# A nanobody against a (2Fe-2S) ferredoxin domain

The starting design was a 122-residue nanobody, modelled against a (2Fe-2S) ferredoxin domain-containing protein from Bacteroidota. The target sequence may represent only one domain of that protein.

Target: MNIKVCVGSSCHLKGSYDVIEVFKEILKKYDVEDLVDLQASFCLGFCSQGVTVKADDLDEPTVKQIGKDELFIHNVNKDNAEELFAKEIYPLLNLK

Starting design: QVQLQESGGGLVQAGGSLRLSCAKSGRRPVLLNMGWFRQAPGKEREFVAAIRLLDGSTNYADSVKGRFTILRDKGMNTAYLQMNSLEPEDTAVYYCAADPQYDAGPEDFNFWGQGTQVTVSS

Backbone model:
Amino acid sequence: MNIKVCVGSSCHLKGSYDVIEVFKEILKKYDVEDLVDLQASFCLGFCSQGVTVKADDLDEPTVKQIGKDELFIHNVNKDNAEELFAKEIYPLLNLK
Amino acid sequence: QVQLQESGGGLVQAGGSLRLSCAKSGRRPVLLNMGWFRQAPGKEREFVAAIRLLDGSTNYADSVKGRFTILRDKGMNTAYLQMNSLEPEDTAVYYCAADPQYDAGPEDFNFWGQGTQVTVSS
């Protein structure tokens, strides 16, 4: 799985890097650093929706389950990142 | 493997108090909900209380509201059940339960402890 933090237009740059740092700590806390590749990425067209995070490179069972091959999460900040990860991303990791 | 271990059960007089603890061991999965269930002899296991570990939101069975309090530690490894104003009807085996799901209802718990006996004498 890839987690991409959008580092789009200058209006979100500082907030995007704070989100990247928080996600590094989240992946360590949840013991899933080996399952996730955390990246910065450009996601044009989402500036009005705050910091956007994309999950992609999903396995076939997950794509069938959610009916799409990527997931967008908007308005991410350092205060809500863990709740959004726990709710939207963590269930998509196949932990056996 | 994730394992749950209860402690703090025992014998107590009616009107008394006990605190149960549940400790998680193991690395994966991270548990996001913890709760307590109980089973009296000859009865079905019933929900008692649950807490969401990230935000501390709680849910209680009507039979224990105002008497029991579920608590968590900040490390997300331990939940507690403070039981006050105990009645003989509270006598049961108390089970810790937990789940990695963010929104877990009483029927969604997949990890279980061995149980601890609570006996309330009149």
């Amino acid at each position: 799985m890839n987690i991409k933090v959008c580092v789009g237009s200058s209006c979100h740059l500082k907030g995007s890097y704070d989100v990247i740092e928080v996600f590094k700590e989240i992946l360590k806390k949840y013991d899933v650093e080996d399952l996730v590749d955390l990246q910065a990425s450009f996601c044009l067209g989402f500036c009005s929706q705050g910091v956007t995070v994309k999950a992609d490179d999903l396995d076939e069972p997950t794509v069938k389950q959610i009916g799409k091959d990527e997931l967008f999460i908007h308005n991410v900040n350092k205060d809500n990142a863990e709740e959004l990860f726990a709710k939207e991303i963590y269930p998509l990791l196949n932990l056996k | 493997q994730v394992q749950l271990q209860e402690s703090g059960g025992g014998l107590v007089q009616a009107g008394g108090s006990l605190r149960l603890s549940c400790a998680k061991s193991g690395r994966r999965p991270v548990l996001l909900n913890m709760g307590w269930f109980r089973q009296a002899p000859g009865k079905e296991r019933e929900f008692v209380a649950a807490i969401r570990l990230l935000d501390g939101s709680t849910n209680y069975a009507d039979s224990v509201k105002g008497r029991f309090t579920i608590l968590r530690d900040k490390g997300m490894n331990t939940a507690y059940l403070q039981m006050n104003s105990l009645e003989p009807e509270d006598t049961a085996v108390y089970y810790c339960a937990a789940d990695p799901q963010y929104d877990a209802g009483p029927e969604d718990f997949n990890f279980w402890g061995q149980g601890t006996q609570v006996t309330v004498s009149s």

Residues are numbered sequentially along each chain, not by an antibody scheme. The structures and binding effects described here were all computed, so they are plausible estimates and not measurements.

The nanobody sat against a largely helical surface and touched it with all three of its binding loops. In CDR1, binder R27 lay against target D31 and formed a salt bridge with it. Binder R28 also lay against D31, hydrogen-bonded to its backbone, and formed salt bridges with D31 and D34. Further along the loop, binder P29 rested on target L95, binder V30 met target Y30 and Y90 and made a backbone hydrogen bond to Y90, and binder L32 touched target Y30 and A86.

From CDR2, binder L54 leaned on target E82. From CDR3, binder Y102 lay across target E83, A86 and K87 and hydrogen-bonded to E83.

Each variant was compared with the baseline, meaning the best design up to that point. Mutations always refer to the binder.

## CDR1 and the helical face

V30P was predicted to bind far worse than the starting design. Valine had fitted against target Y30 and Y90 while its backbone hydrogen-bonded to Y90, but with proline there was no reliable model of the complex. Proline lacks an amide hydrogen and restricts the backbone, so it may have disrupted that bond or the shape of the loop. The baseline stayed as it was.

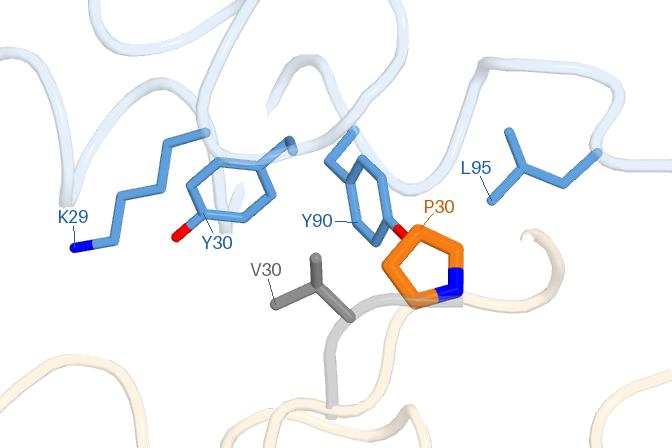
V30P near target K29, Y30, Y90 and L95, with the old side chain in gray, the new one in orange and target residues in blue. Each close-up shows one of several predicted models, with close polar atoms joined by dashes; the text goes by what most predictions agree on, which may be fewer bonds.

The combination of R27H, L32Y and Y102W sharply decreased predicted affinity, and it too gave no trustworthy binding geometry. Histidine is usually uncharged and would be a poor substitute in the salt bridge to target D31. Tyrosine might crowd the space leucine had occupied beside target Y30 and A86, and tryptophan lacks the hydroxyl that binder Y102 could offer to target E83. Any of these might have mattered, and all three mutations were dropped.

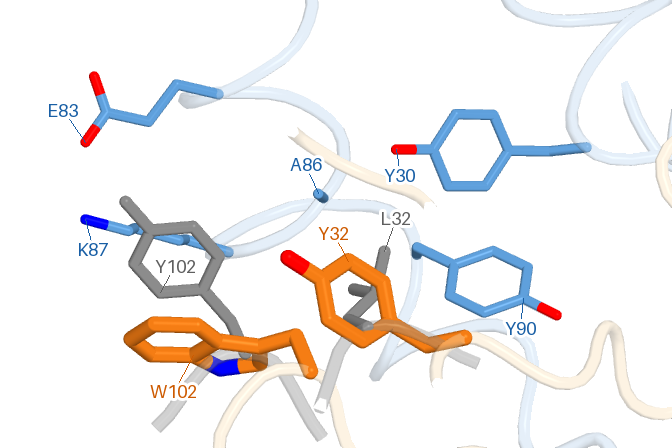
Y102W and L32Y, shown with target Y30, E83, A86, K87 and Y90.

R28K was also expected to hurt badly. Arginine had engaged target D31 and D34 along with the backbone of D31, whereas the lysine variant could not be placed on the target with confidence. Lysine keeps the charge, but its single amino group probably could not span the partners reached by arginine's broad guanidinium group. Arginine was retained.

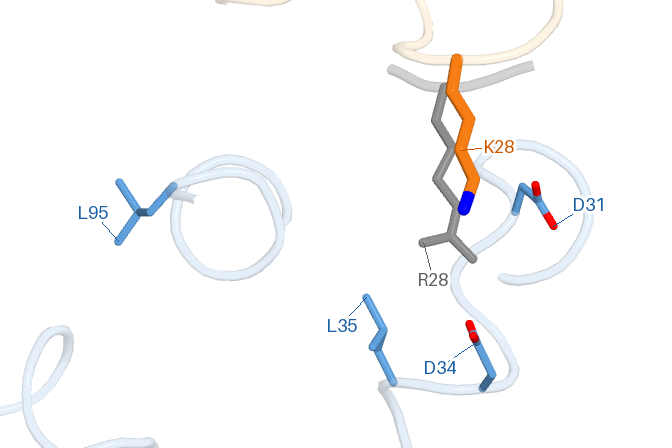
R28K beside target D31, D34, L35 and L95.

## The surroundings of target E82, Y90 and D31

With L54I, predicted affinity was essentially unchanged. Leucine had rested on target E82, while isoleucine only grazed target Y30, E82 and A86. Losing the firmer contact at no evident cost suggested that this position did not need an exact fit. The baseline kept leucine.

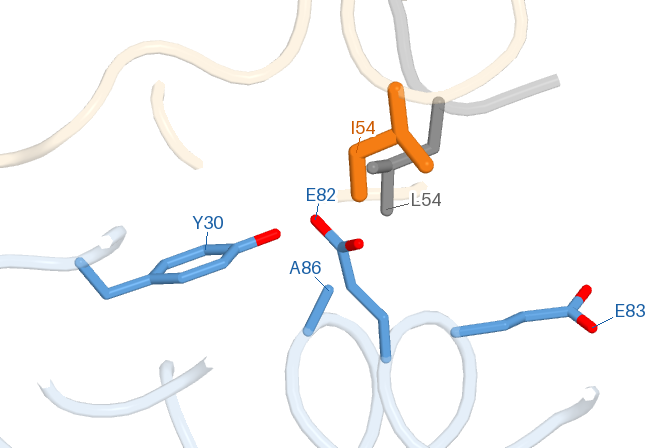
L54I among target Y30, E82, E83 and A86.

P100I was predicted to strengthen binding and became the new baseline. Proline had brushed target Y90, and isoleucine brushed both Y90 and L95. Nearby, binder L32 gained contact with target Y90, while binder V30 lost its packing against Y90 and binder R28 its packing against D31.

Isoleucine is a reasonable match for this nonpolar patch, and removing proline may have let CDR3 settle differently. The direct contacts were light, however, and did not fully explain the gain.

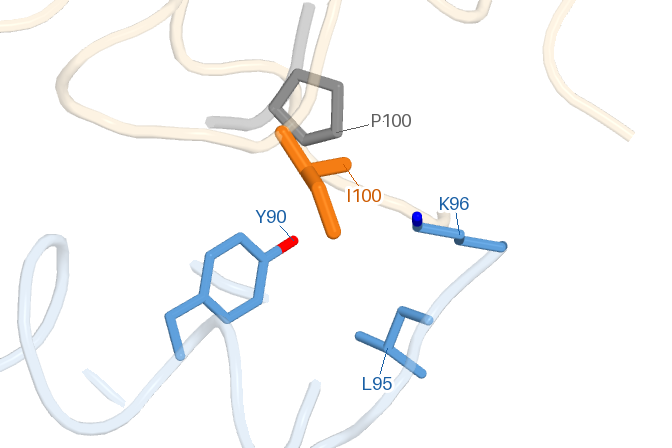
P100I near target Y90, L95 and K96.

On this baseline, R28F was predicted to bind more weakly and was not kept. Arginine had been touching target L95 as well as making its salt bridges to D31 and D34 and its hydrogen bond to the D31 backbone. Phenylalanine lay against D31 and L95 but made none of the polar interactions. In this setting, the ring's packing apparently did not make up for their loss.

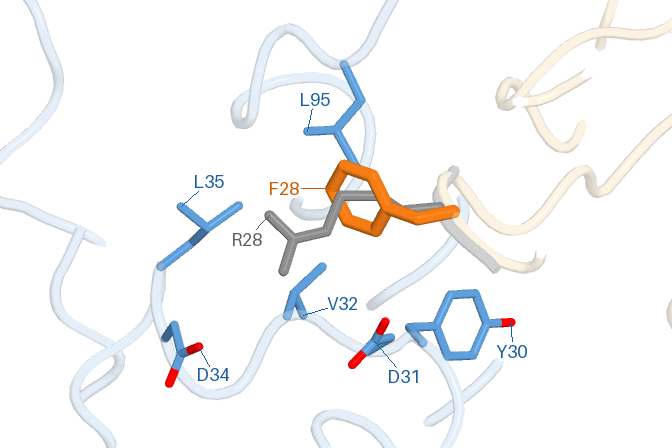
R28F with target Y30, D31, V32, D34, L35 and L95.

R28K, now made in the presence of I100, was predicted to weaken binding. This time lysine could be seen lying against target D31 and forming a salt bridge with D34. It lacked arginine's salt bridge and backbone hydrogen bond to D31, as well as the contact with L95. Positive charge alone thus seemed insufficient to reproduce what arginine did, and R28 stayed.

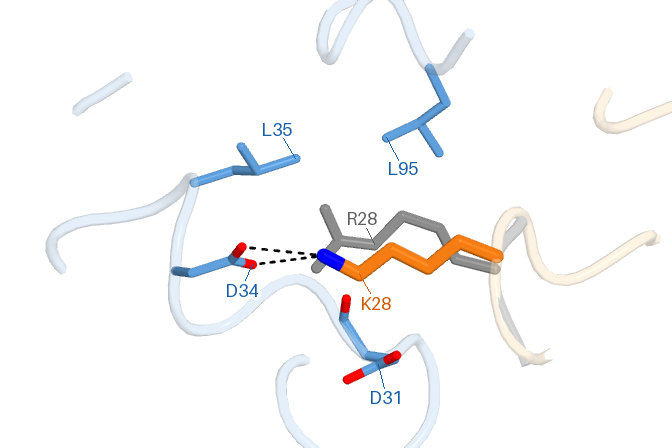
R28K in the I100 design, with target D31, D34, L35 and L95.

## Along CDR3

Predicted affinity increased with D99S, which was carried forward. Neither aspartate nor serine made lasting contact with the target, so the contacts offered no explanation. Removing a negative charge might have eased repulsion from an acidic surface or altered how CDR3 folded, but both ideas are conjecture.

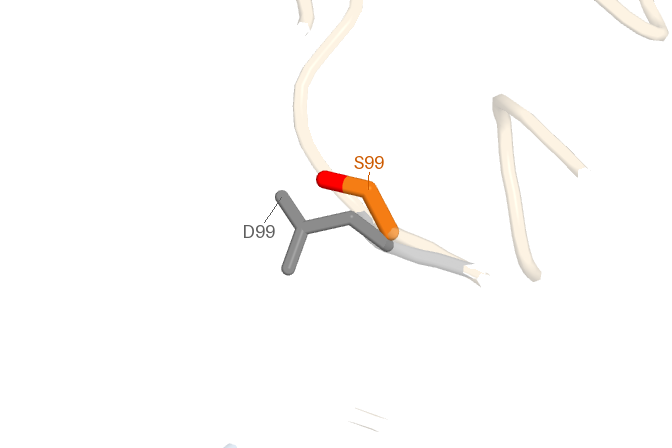
D99S, with no target residue close enough to be drawn.

P106E was expected neither to help nor to hurt. Proline and glutamate both stayed clear of the target, which probably explained why so large a change in chemistry was tolerated. The baseline remained the design carrying P100I and D99S.

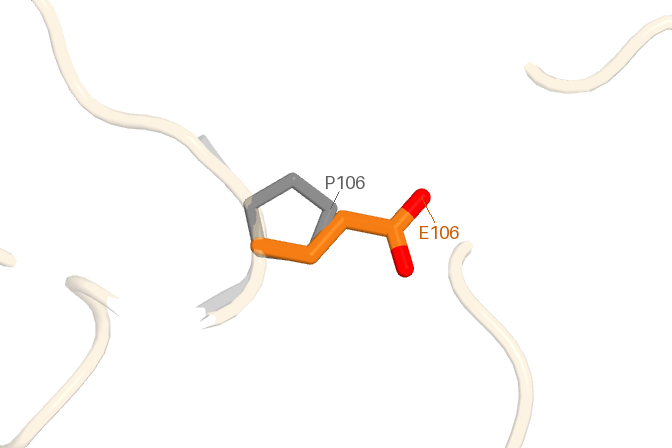
P106E, with no target residue within drawing range.

Y102K was predicted to bind much worse. Tyrosine had covered target E83, A86 and K87 and hydrogen-bonded to E83. Lysine still touched E83 and A86 and formed a salt bridge with E83, but it lost the contact with K87, and binder L54 came away from target E82.

A new salt bridge was therefore no guarantee of improvement. A flexible, charged chain probably covered the helix less well than a flat ring, and it may have been repelled by target K87. Tyrosine was kept.

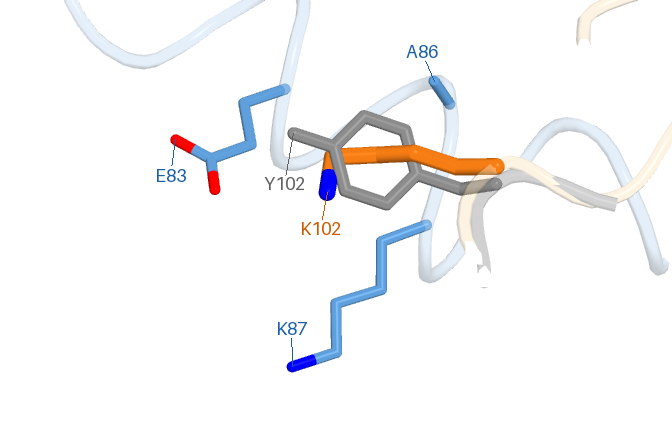
Y102K against target E83, A86 and K87.

D108E made no appreciable difference to predicted binding. The mutation preserved the charge and added one methylene group at a position where neither side chain consistently reached the target. It was not adopted.

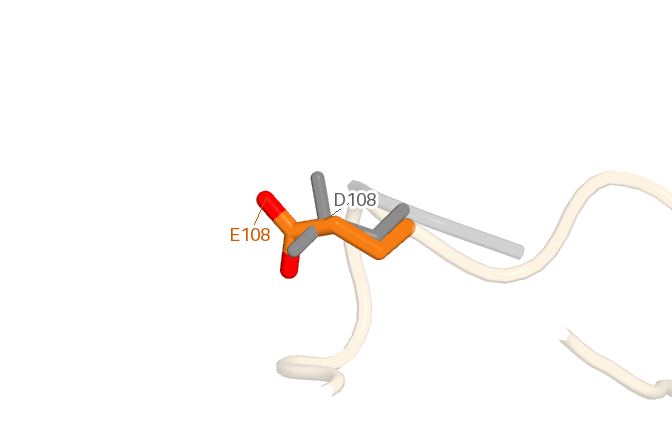
D108E, with no target residue near enough to show.

Q101N likewise left predicted affinity about where it had been. Although this position lay between binder I100 and Y102, neither the longer amide nor the shorter one had a stable partner on the target. Glutamine remained.

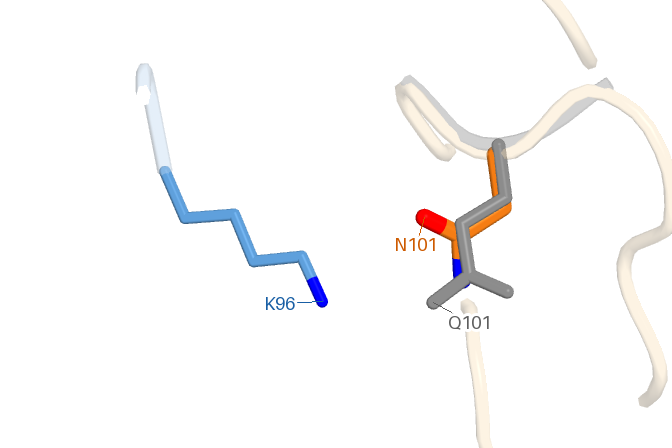
Q101N, shown with target K96.

## CDR2 together with the other loops

Together, R27K, L54F and D103Q were predicted to bind worse than the baseline. Lysine at position 27 preserved both the packing and the salt bridge with target D31. Phenylalanine at 54 extended the contact from target E82 to E83, and glutamine at 103 lost the faint contact that aspartate had made with target K87.

A larger nonpolar group beside two carboxylates could have been unfavorable, as could the loss of a negative charge near a lysine. The variant did not separate these possibilities, and none of its mutations was kept.

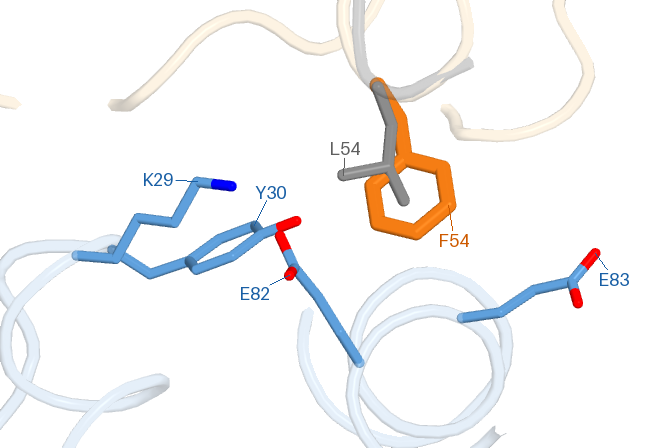
L54F with target K29, Y30, E82 and E83.

S57R was predicted to bind about as well as the baseline. Like serine, arginine found no steady partner on the target, so its charge had no obvious use. Binder I100 did settle against target L95 in this model, but without a clear benefit, and the baseline was unchanged.

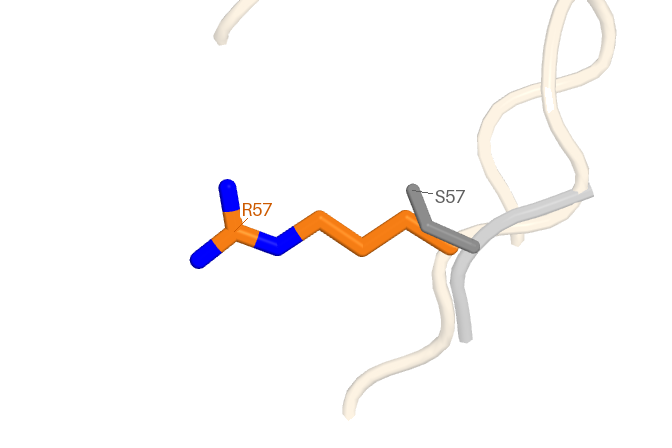
S57R, with no target residue close enough to appear.

The variant combining V30Y, S57R and P106E was predicted to bind more tightly, and all three mutations entered the baseline. Valine had touched target Y30, whereas the new binder tyrosine reached both target K29 and target Y30 and preserved the backbone hydrogen bond to Y90. Binder R57 and E106 made no steady contacts, and binder R28 lost its contact with target L95.

An aromatic ring can lie well against another ring and against the hydrocarbon stem of a lysine. Since S57R and P106E had each been neutral alone, the wider contact at position 30 was a plausible explanation. V30Y was never tested by itself, though, so the gain could be assigned only to the combination.

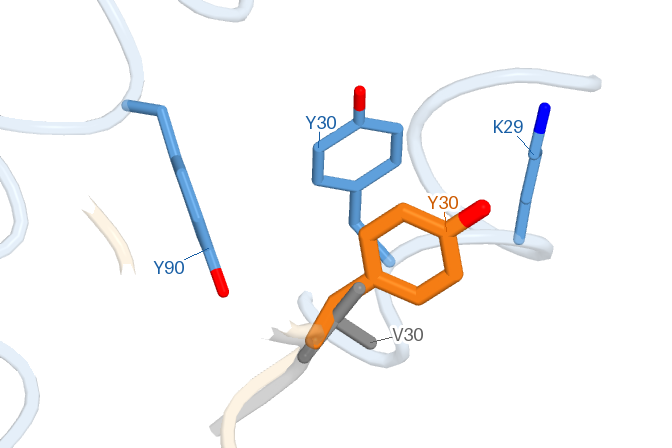
Binder mutation V30Y beside target K29, Y30 and Y90.

## Around target P91 and L95

On the new baseline, Q101N again had little effect on predicted affinity. Glutamine now just reached target P91, and the shorter asparagine did not. That glancing contact seemed to contribute little, and the mutation was set aside.

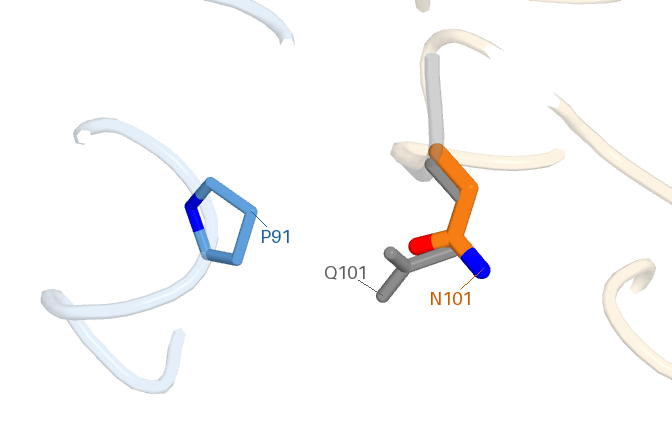
Q101N near target P91.

P29T was predicted to weaken binding severely. Proline had rested on target L95, whereas threonine only skimmed Y90. The effects extended along the loop: binder R27 lost its salt bridge to target D31, and binder R28 lost its hydrogen bond to the D31 backbone. Proline had probably both supplied a nonpolar surface and held CDR1 in a shape that presented the arginines. It was retained.

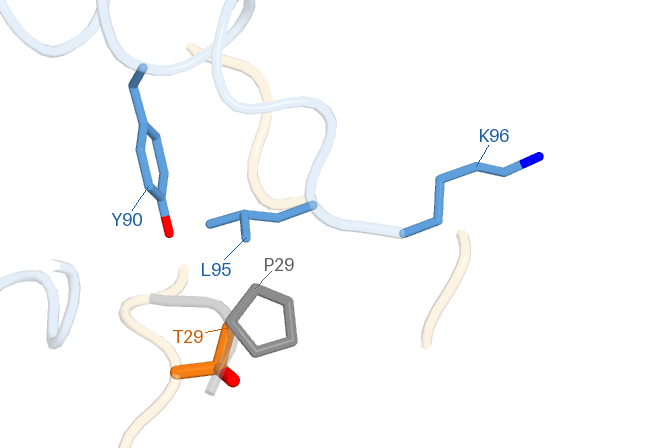
P29T with target Y90, L95 and K96.

R28Y was predicted to bind roughly as well as the baseline. Tyrosine lay against target L95 and gave up all of arginine's interactions with D31 and D34, while binder R27 also lost its salt bridge to D31. The contacts did not explain why this cost so little when R28F had been unfavorable. The hydroxyl may have mattered, or the mutations acquired since then may have reduced reliance on the acidic patch. With no predicted gain, arginine stayed.

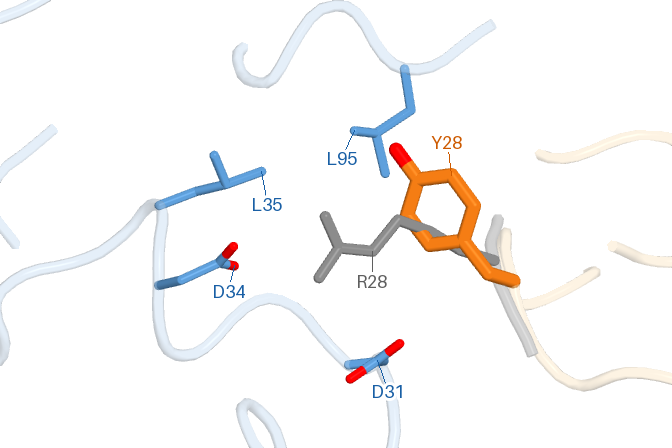
R28Y beside target D31, D34, L35 and L95.

## The complex as a whole

The best design carried V30Y, S57R, D99S, P100I and P106E, and it was predicted to bind far better than the starting design.

Final design: QVQLQESGGGLVQAGGSLRLSCAKSGRRPYLLNMGWFRQAPGKEREFVAAIRLLDGRTNYADSVKGRFTILRDKGMNTAYLQMNSLEPEDTAVYYCAASIQYDAGEEDFNFWGQGTQVTVSS

Its interface was modelled with confidence and retained the main contacts of all three loops. In addition, binder L32 touched target Y90, binder I100 rested on target L95, binder D103 formed a salt bridge with target K87, and binder F111 lay against target K96.

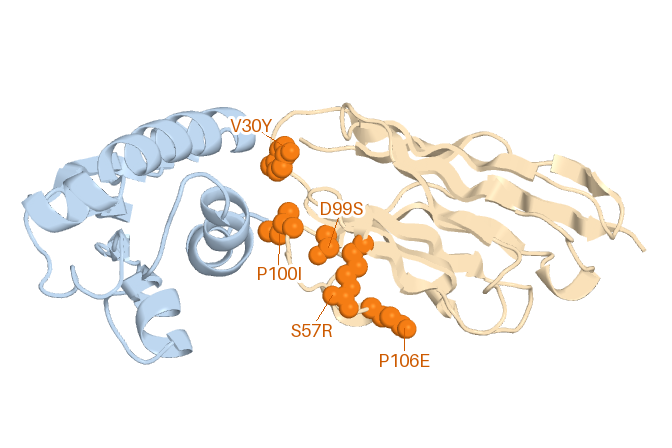
The whole final complex, with the target in pale blue, the binder in pale orange and the side chains that differ from the start as orange spheres.

## What the target wants from a binder

The predictions favored a well-shaped CDR1 and an aromatic contact from CDR3. Binder position 29 was best served by proline against target L95, and position 102 by tyrosine across target E83, A86 and K87. Position 30 appeared to need a backbone able to hydrogen-bond to target Y90, with tyrosine present in the best combination. Aliphatic side chains at binder positions 32 and 100 suited the nonpolar surface formed by target Y30, A86, Y90 and L95.

Toward target D31 and D34, the models supported arginines at binder positions 27 and 28, although tyrosine at 28 was tolerated in the final background. Serine was preferred to aspartate at 99 for reasons that remained unclear. Leucine and isoleucine both served at 54, while single changes at 57, 101, 106 and 108 mattered little.

The predictions argued against proline at binder position 30, threonine at 29, lysine at 102, and lysine or phenylalanine at 28. At this interface, loop shape and the fit of each side chain appeared to count for more than simply placing a positive charge beside an acidic residue.